Biochemist: Here are the two chains, a target and a nanobody placed against it.
Target, an HMA domain-containing protein from the Bacteroidota/Chlorobiota group: MTLTEIAVNRKIVKIKCTEMSCDACKRSITKSINQLRGIKSLDIDLETKIITAIIDDTMTDEQSVLNAVVGAGYEAEIIN
Starting nanobody: QVQLVESGGGVVQAGGSLRLSCAASGSGIIFQDTAWYRQAPGNVRRLVAAINAFNGRTNYEDSVRGRFTISRDNAENTVSLQMNSLKPEDTAIYYCNVEFFVKETDKEYDSWGQGTQVTVSS

Predicted starting complex, target first:
Amino acid sequence: MTLTEIAVNRKIVKIKCTEMSCDACKRSITKSINQLRGIKSLDIDLETKIITAIIDDTMTDEQSVLNAVVGAGYEAEIIN
Amino acid sequence: QVQLVESGGGVVQAGGSLRLSCAASGSGIIFQDTAWYRQAPGNVRRLVAAINAFNGRTNYEDSVRGRFTISRDNAENTVSLQMNSLKPEDTAIYYCNVEFFVKETDKEYDSWGQGTQVTVSS
């Protein structure tokens, strides 16, 4: 196995969303985020209430990801 | 701490089938772009099939379209290549390529398996 850390222009976006509590919430948020271009991966952790998105920052930005979560009907904030 | 485990290669008669599998172990691993490549003797390594773990979009080399199916299992951190209607020209070393994100460290990695030989005899 050969393993290389990626050193490209990708951005990690973390969003706190305390209102999300169930799989239906995850599916709704995922559907909204999936409409954006430039999303490389998405993790939604119902225990920590943190959404982690890896984005291509030449195609999208953290505000767009936040707007997608809010657009799905949830209060949320970007965290670092 | 991350390990890739490739399996499924071997020798098969033309017209037969093989299923390649590539699994990652470790906690907090989130697959991104994943793919199978192959390298035939005297040639460069070339893409065979790719699948994105987030949205499931696939891409296939023209020569394998309709015969090979790439699939993912996010719960098991596995990417597989079902190879049907195998031909002698499919003979190659097949390599698993996985991009992944590790939640604990917030780092991304690109990883390659060691390769598995597929030999299709007539």
Each chain is numbered sequentially from its first residue, not by an antibody scheme. Where do they meet?

Structural biologist: The nanobody covers the target's first strand and the loop before it, roughly M1 to K14, plus a patch from T30 to D43 and the strand residues T52 and I54. CDR3 does most of the work. The backbones of E108 and D110 hydrogen-bond with those of target I6 and T4, while F101 lies against I12, T52 and I54. From CDR2, F54 sits among N34, I39 and L42. Charges ring the site: D33 and E99 face target lysine or arginine, and K103 faces D43 and D45. Structures and binding outcomes alike are computed by a model, not measured.

Biochemist: Start with F54L in CDR2 together with Y109F in CDR3. What happens?

Structural biologist: The pair is predicted to bind worse, so F54 and Y109 stay. F54 fills a space beside N34, I39 and L42, and Y109 lies on L3 and E5. The model settles on no clear placement for either new side chain. Leucine is smaller than phenylalanine and may fill less of that space, but the two substitutions are not separated.

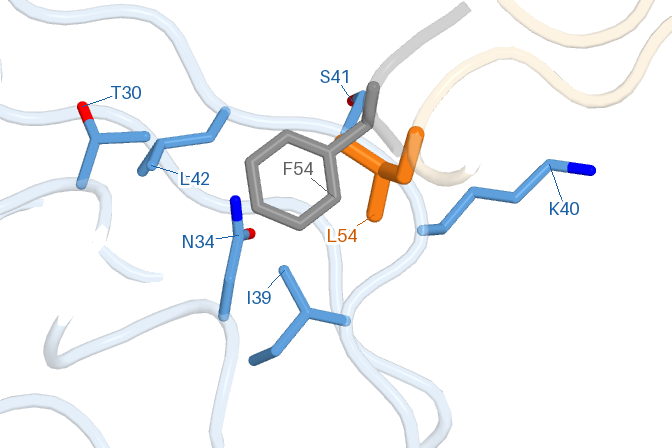
Close-up of F54L, with the old side chain in gray, the new one in orange and target residues including N34, I39 and L42 in blue. These views use one predicted model apiece and draw its polar contacts as dashes; the description keeps to bonds found in a majority of the models.

Biochemist: Now Q32L alone, in CDR1.

Structural biologist: Predicted affinity is lower, and Q32 is kept. Its side chain rests on target K40 and S41 and hydrogen-bonds to S41. Leucine is close in size but cannot form that hydrogen bond, which probably explains the loss.

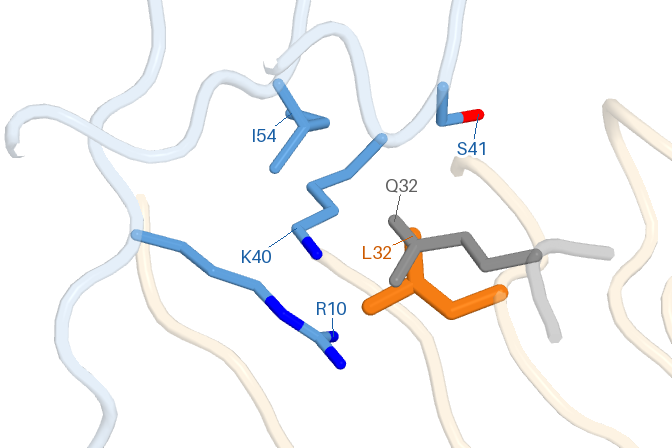
Close-up of Q32L near target residues R10, K40, S41 and I54.

Biochemist: What about F54Y with K107R?

Structural biologist: This candidate is predicted to bind worse than the best design so far, which is still the starting one. F54 has mostly nonpolar neighbors, and tyrosine brings a hydroxyl group that may be unwelcome there. K107 lies against E5, and arginine would keep the positive charge. The pair alone cannot say which substitution costs more.

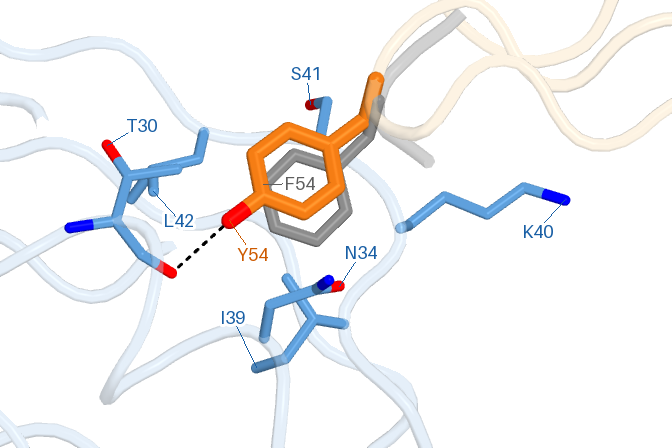
Close-up of F54Y near target residues N34, I39 and L42.

Biochemist: Then take F54Y by itself.

Structural biologist: It is again predicted to bind worse, so tyrosine is unfavorable at 54 even without K107R. Since tyrosine keeps the aromatic ring, the added polar group is the likelier problem beside I39 and L42. The effect of K107R remains open.

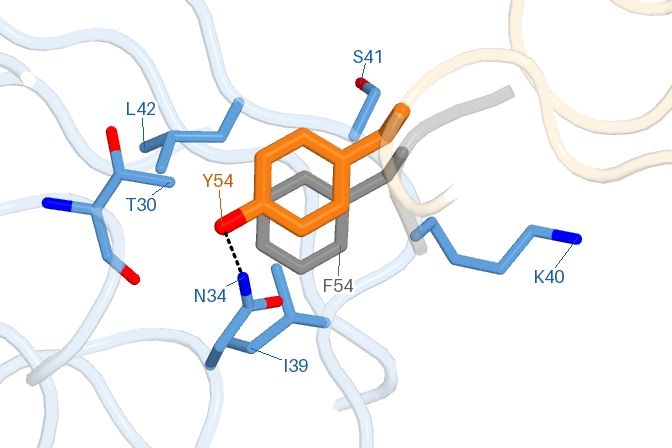
Close-up of F54Y as a single substitution, near target residues N34, I39 and L42.

Biochemist: Next, N52G in CDR2 with E108A in CDR3.

Structural biologist: Binding is predicted to be much worse, and neither substitution is carried forward. E108 has a salt bridge with R10 and lies on I6, and alanine gives up that charge. N52 only grazes K40, so the starting contacts do not explain so large a drop. Glycine also removes a side chain and makes the loop more flexible, but the blame is unassigned.

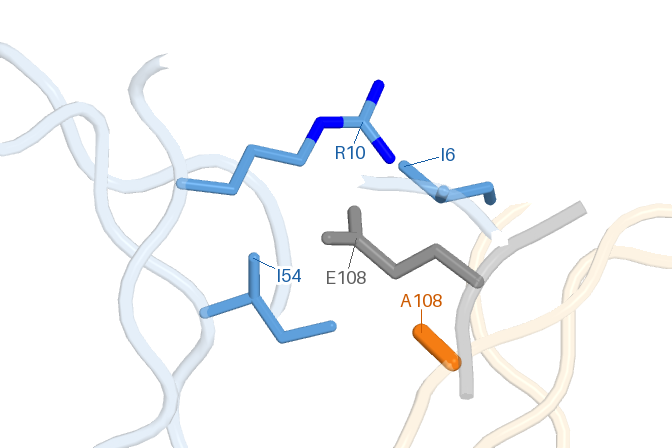
Close-up of E108A near target residues I6, R10 and I54.

Biochemist: F54H, paired with F101W?

Structural biologist: The pair has lower predicted affinity, so both phenylalanines remain. Histidine is more polar than phenylalanine, a poor match for I39 and L42. Tryptophan is bulkier and may not fit where F101 meets I12, T52 and I54. Neither new side chain is placed with confidence, and the shares of the loss are unknown.

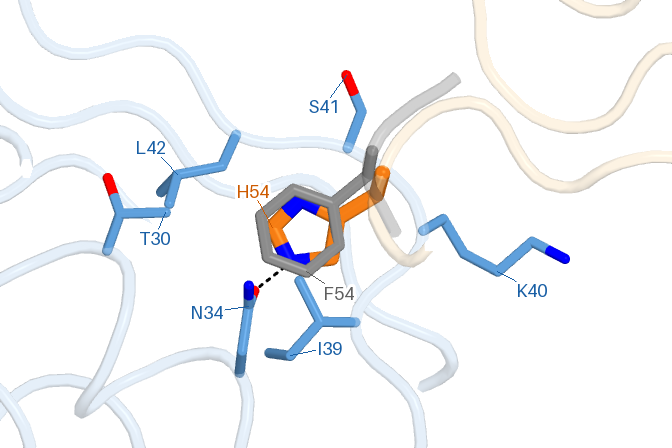
Close-up of F54H near target residues N34, I39 and L42.

Biochemist: And E108A without the change at N52?

Structural biologist: It is predicted to bind about as well as the best design so far, which stays unchanged. A108 loses the salt bridge with R10 and the side-chain contact with I6, yet its backbone still hydrogen-bonds with I6. E99 also pairs with R10, which may make the charge at 108 dispensable. By comparison, N52G looks responsible for most of the earlier large drop.

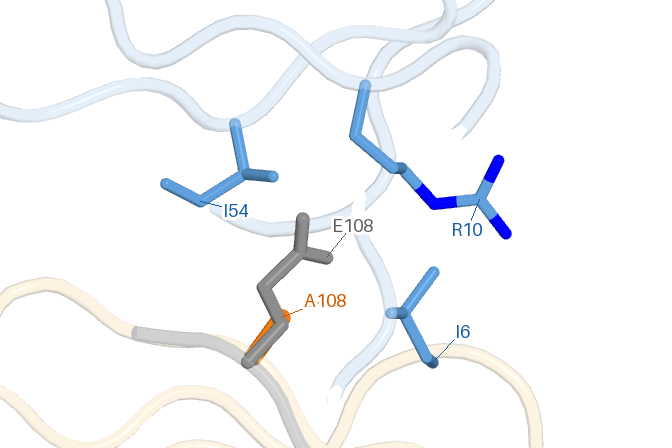
Close-up of E108A as a single substitution, near target residues I6, R10 and I54.

Biochemist: F54Y again, now with K107F.

Structural biologist: This one is predicted to bind much worse, and F54 and K107 stay. F54Y alone gives a smaller loss, so K107F probably adds to it. Phenylalanine gives up the positive charge that suits the target's E5.

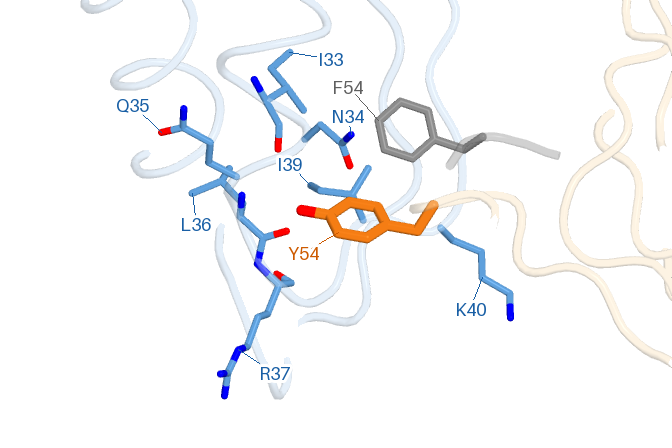
Close-up of F54Y laid onto the earlier design's pose, near target residues including N34, L36 and I39.

Biochemist: What do E108D and Y109G do together?

Structural biologist: Predicted affinity is lower, so E108 and Y109 are retained. Aspartate keeps the charge but is shorter, while glycine removes the whole side chain that lies on L3 and E5. The loss of Y109's bulk is a plausible cause, though the pair does not isolate it.

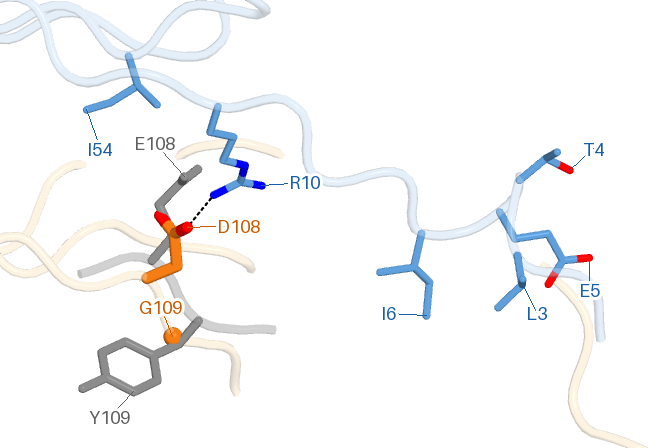
Close-up of E108D and Y109G near target residues L3, E5, I6 and R10.

Biochemist: I30V in CDR1 with K103R in CDR3?

Structural biologist: The candidate is predicted to bind worse, and neither substitution is kept. I30 touches D43, and K103 forms salt bridges with D43 and D45. Arginine preserves the charge, so charge alone does not seem to secure this corner. Valine is slightly smaller than isoleucine, and either change could be at fault.

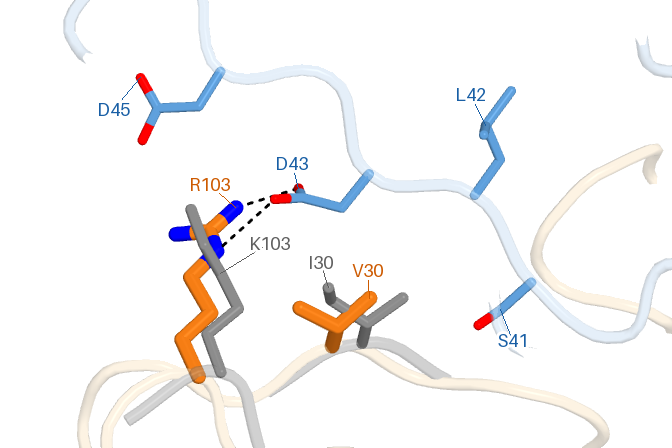
Close-up of K103R and I30V near target residues L42, D43 and D45.

Biochemist: Now D33G with K103I.

Structural biologist: Binding is predicted to be much worse, so D33 and K103 stay. D33 pairs with target K40, and K103 with D43 and D45. Both substitutions erase a charge that faces its opposite, which likely accounts for the size of the loss, although their separate costs are unknown.

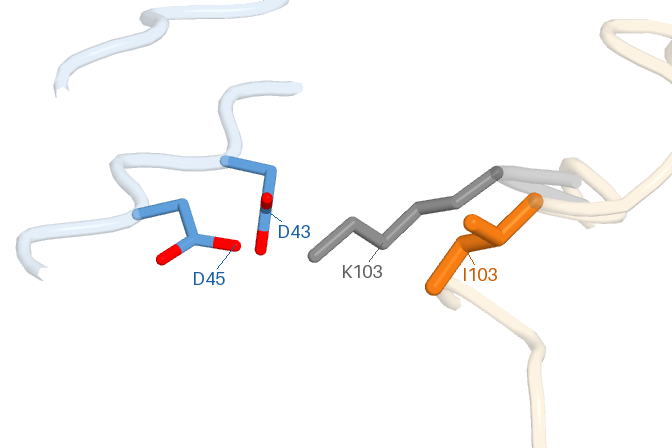
Close-up of K103I near target residues D43 and D45.

Biochemist: F54M, together with E108T?

Structural biologist: Predicted affinity is about the same, and the best design so far is unchanged. M54 still reaches N34, I39 and L42 and also touches K40 and S41. T108 loses the salt bridge with R10 but keeps its contact and backbone hydrogen bond with I6. Methionine is long and nonpolar, so it may stand in for phenylalanine here, unless one substitution is masking the other.

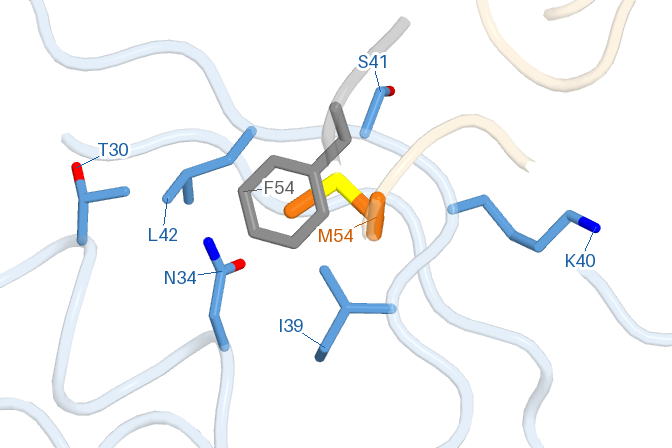
Close-up of F54M near target residues N34, I39, K40 and L42.

Biochemist: Q32L with K107R?

Structural biologist: It is predicted to bind worse, so Q32 and K107 remain. Q32L alone already lowers predicted affinity, consistent with losing the hydrogen bond to S41. Whether K107R helps or hurts beside E5 still cannot be told.

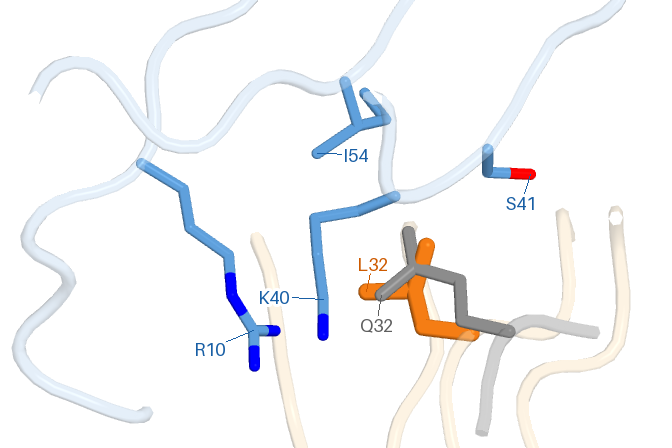
Close-up of Q32L near target residues K40, S41 and I54.

Biochemist: T105V and D106E, neighbors in CDR3.

Structural biologist: The pair is predicted to bind better, and both substitutions are carried forward. E106 keeps the salt bridge with K14 but loses the contact with I12; residue 105 has no steady contact before or after. Elsewhere, the S111 side chain gains a hydrogen bond to the backbone of T2, while K103 loses D45 and W112 loses its backbone bond with T2. Glutamate's longer side chain may suit K14 better, but these mixed changes do not settle the cause.

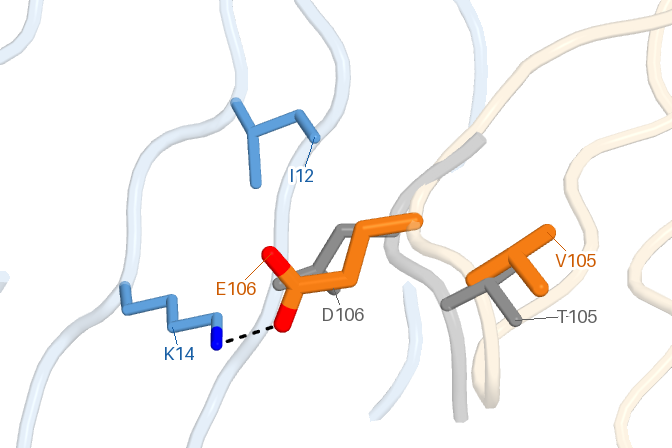
Close-up of D106E and T105V near target residues I12 and K14.

Biochemist: On that new background, F101V with E108A?

Structural biologist: Predicted affinity is much lower, so F101 and E108 stay. E108A alone was neutral on the earlier background, which points to F101V as the main cost. Valine is far smaller than phenylalanine and probably leaves space unfilled beside I12, T52 and I54.

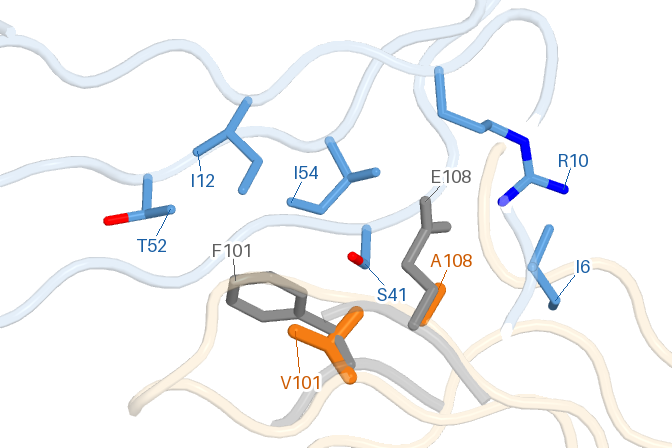
Close-up of E108A and F101V laid onto the earlier design's pose, near target residues I6, I12, T52 and I54.

Biochemist: And E108V alone?

Structural biologist: It is predicted to bind better, and V108 joins the best design so far. The salt bridge with R10 goes, along with contacts to R10 and I54, but the contact and backbone hydrogen bond with I6 remain. Y109 now also touches T4. A nonpolar side chain of moderate size probably suits I6 better than a charged one; alanine is smaller and threonine more polar, and neither gave a gain in its own trial.

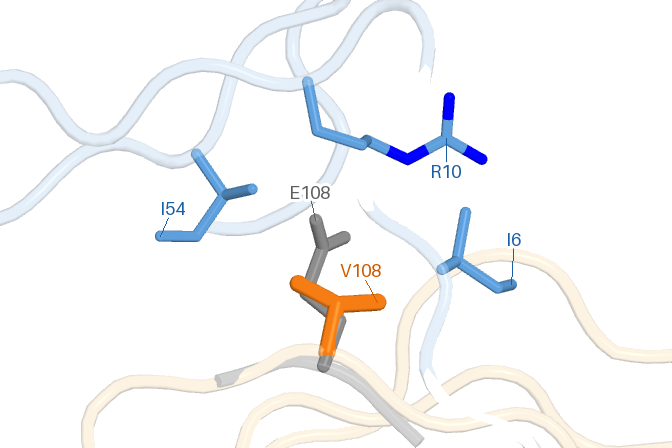
Close-up of E108V near target residues I6, R10 and I54.

Biochemist: Next, F100Y with K103L.

Structural biologist: This candidate is predicted to bind worse, so F100 and K103 are kept. Y100 loses its steady contact with L3, and L103 merely grazes D43, with no salt bridge. D33 now pairs with R10, and V108 shifts its contact from I6 to R10. Losing the positive charge opposite D43 is a likely contributor, but F100Y may share the blame.

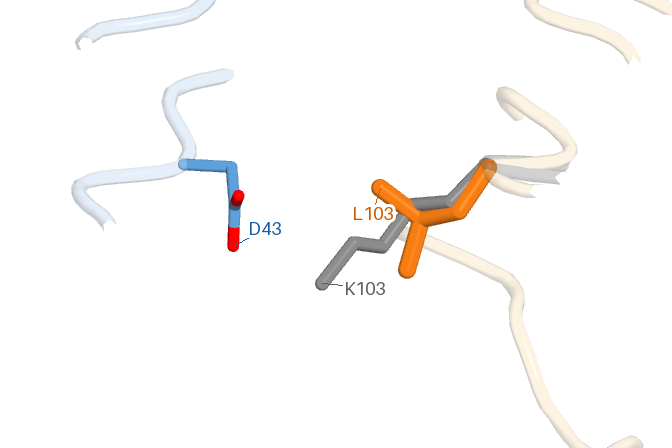
Close-up of K103L near target residue D43.

Biochemist: F31H in CDR1 with D110N in CDR3?

Structural biologist: The pair is predicted to bind better, and both are carried forward. N110 keeps the backbone hydrogen bond with T4 and the contact with I6. H31 only brushes K40 and S41, as F31 did, while V108 gains contact with R10. Asparagine is nearly aspartate's size but neutral, so it may hold the same place without a charge that is not needed. The contacts do not show which substitution earns the gain.

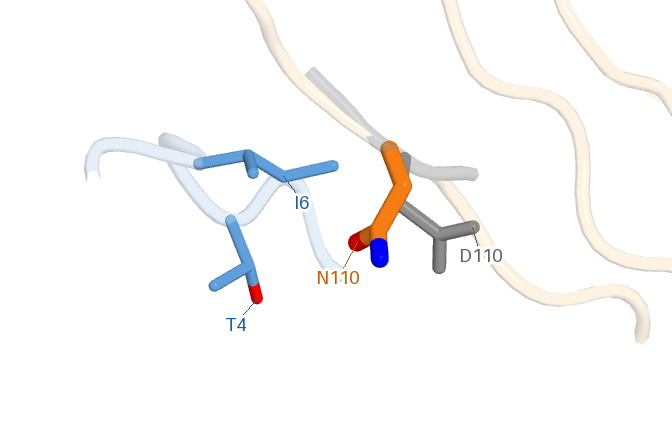
Close-up of D110N near target residues T4 and I6.

Biochemist: Which design stands as the overall best?

Structural biologist: This last one, carrying F31H, T105V, D106E, E108V and D110N. It is predicted to bind far better than the starting nanobody.
Final nanobody: QVQLVESGGGVVQAGGSLRLSCAASGSGIIHQDTAWYRQAPGNVRRLVAAINAFNGRTNYEDSVRGRFTISRDNAENTVSLQMNSLKPEDTAIYYCNVEFFVKEVEKVYNSWGQGTQVTVSS

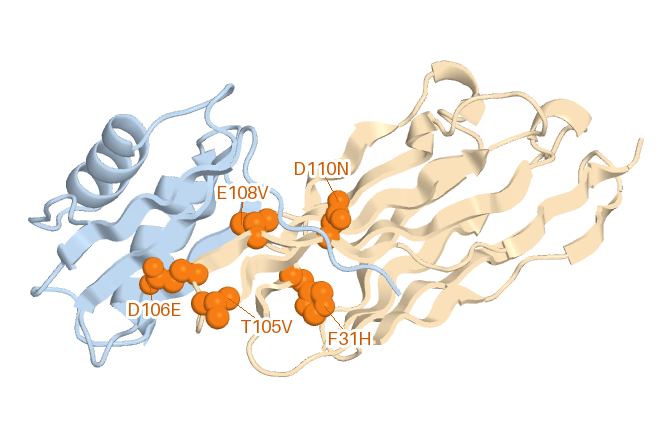
The whole final complex, with the target in pale blue, the binder in pale orange and the side chains that differ from the start as orange spheres.

Biochemist: So what does this target want from a binder?

Structural biologist: The predictions favor a CDR3 whose backbone pairs with T4 and I6 on the target, through binder positions 110 and 108. At 108, a nonpolar side chain such as valine looks best; alanine is tolerated, and the acid is not required. Asparagine at 110 is compatible with the gain seen alongside F31H.

Large nonpolar side chains belong at two other places. Position 54 should fill the space by N34, I39 and L42: phenylalanine works, methionine may, and tyrosine is unfavorable. Position 101 should keep phenylalanine against I12, T52 and I54, since the pairs containing valine or tryptophan both lose.

Around these, polarity and charge should match the target. Keep glutamine at 32 for S41, and an acid at 106 for K14, with glutamate favored as part of its pair. Lysine at 103 facing D43 is the safest choice, because every pair that replaces it loses. D33 opposite K40 also looks worth keeping, as does a positive charge at 107 near E5, though arginine there is unresolved. N52 deserves care too: glycine appears costly, and in the final model the asparagine side chain hydrogen-bonds to the backbone of K40.

What to avoid, then, is polarity at 54, a greasy side chain at 32, shrinking 101, and stripping charges that face an opposite charge, unless a trial shows the charge is spare, as at 108.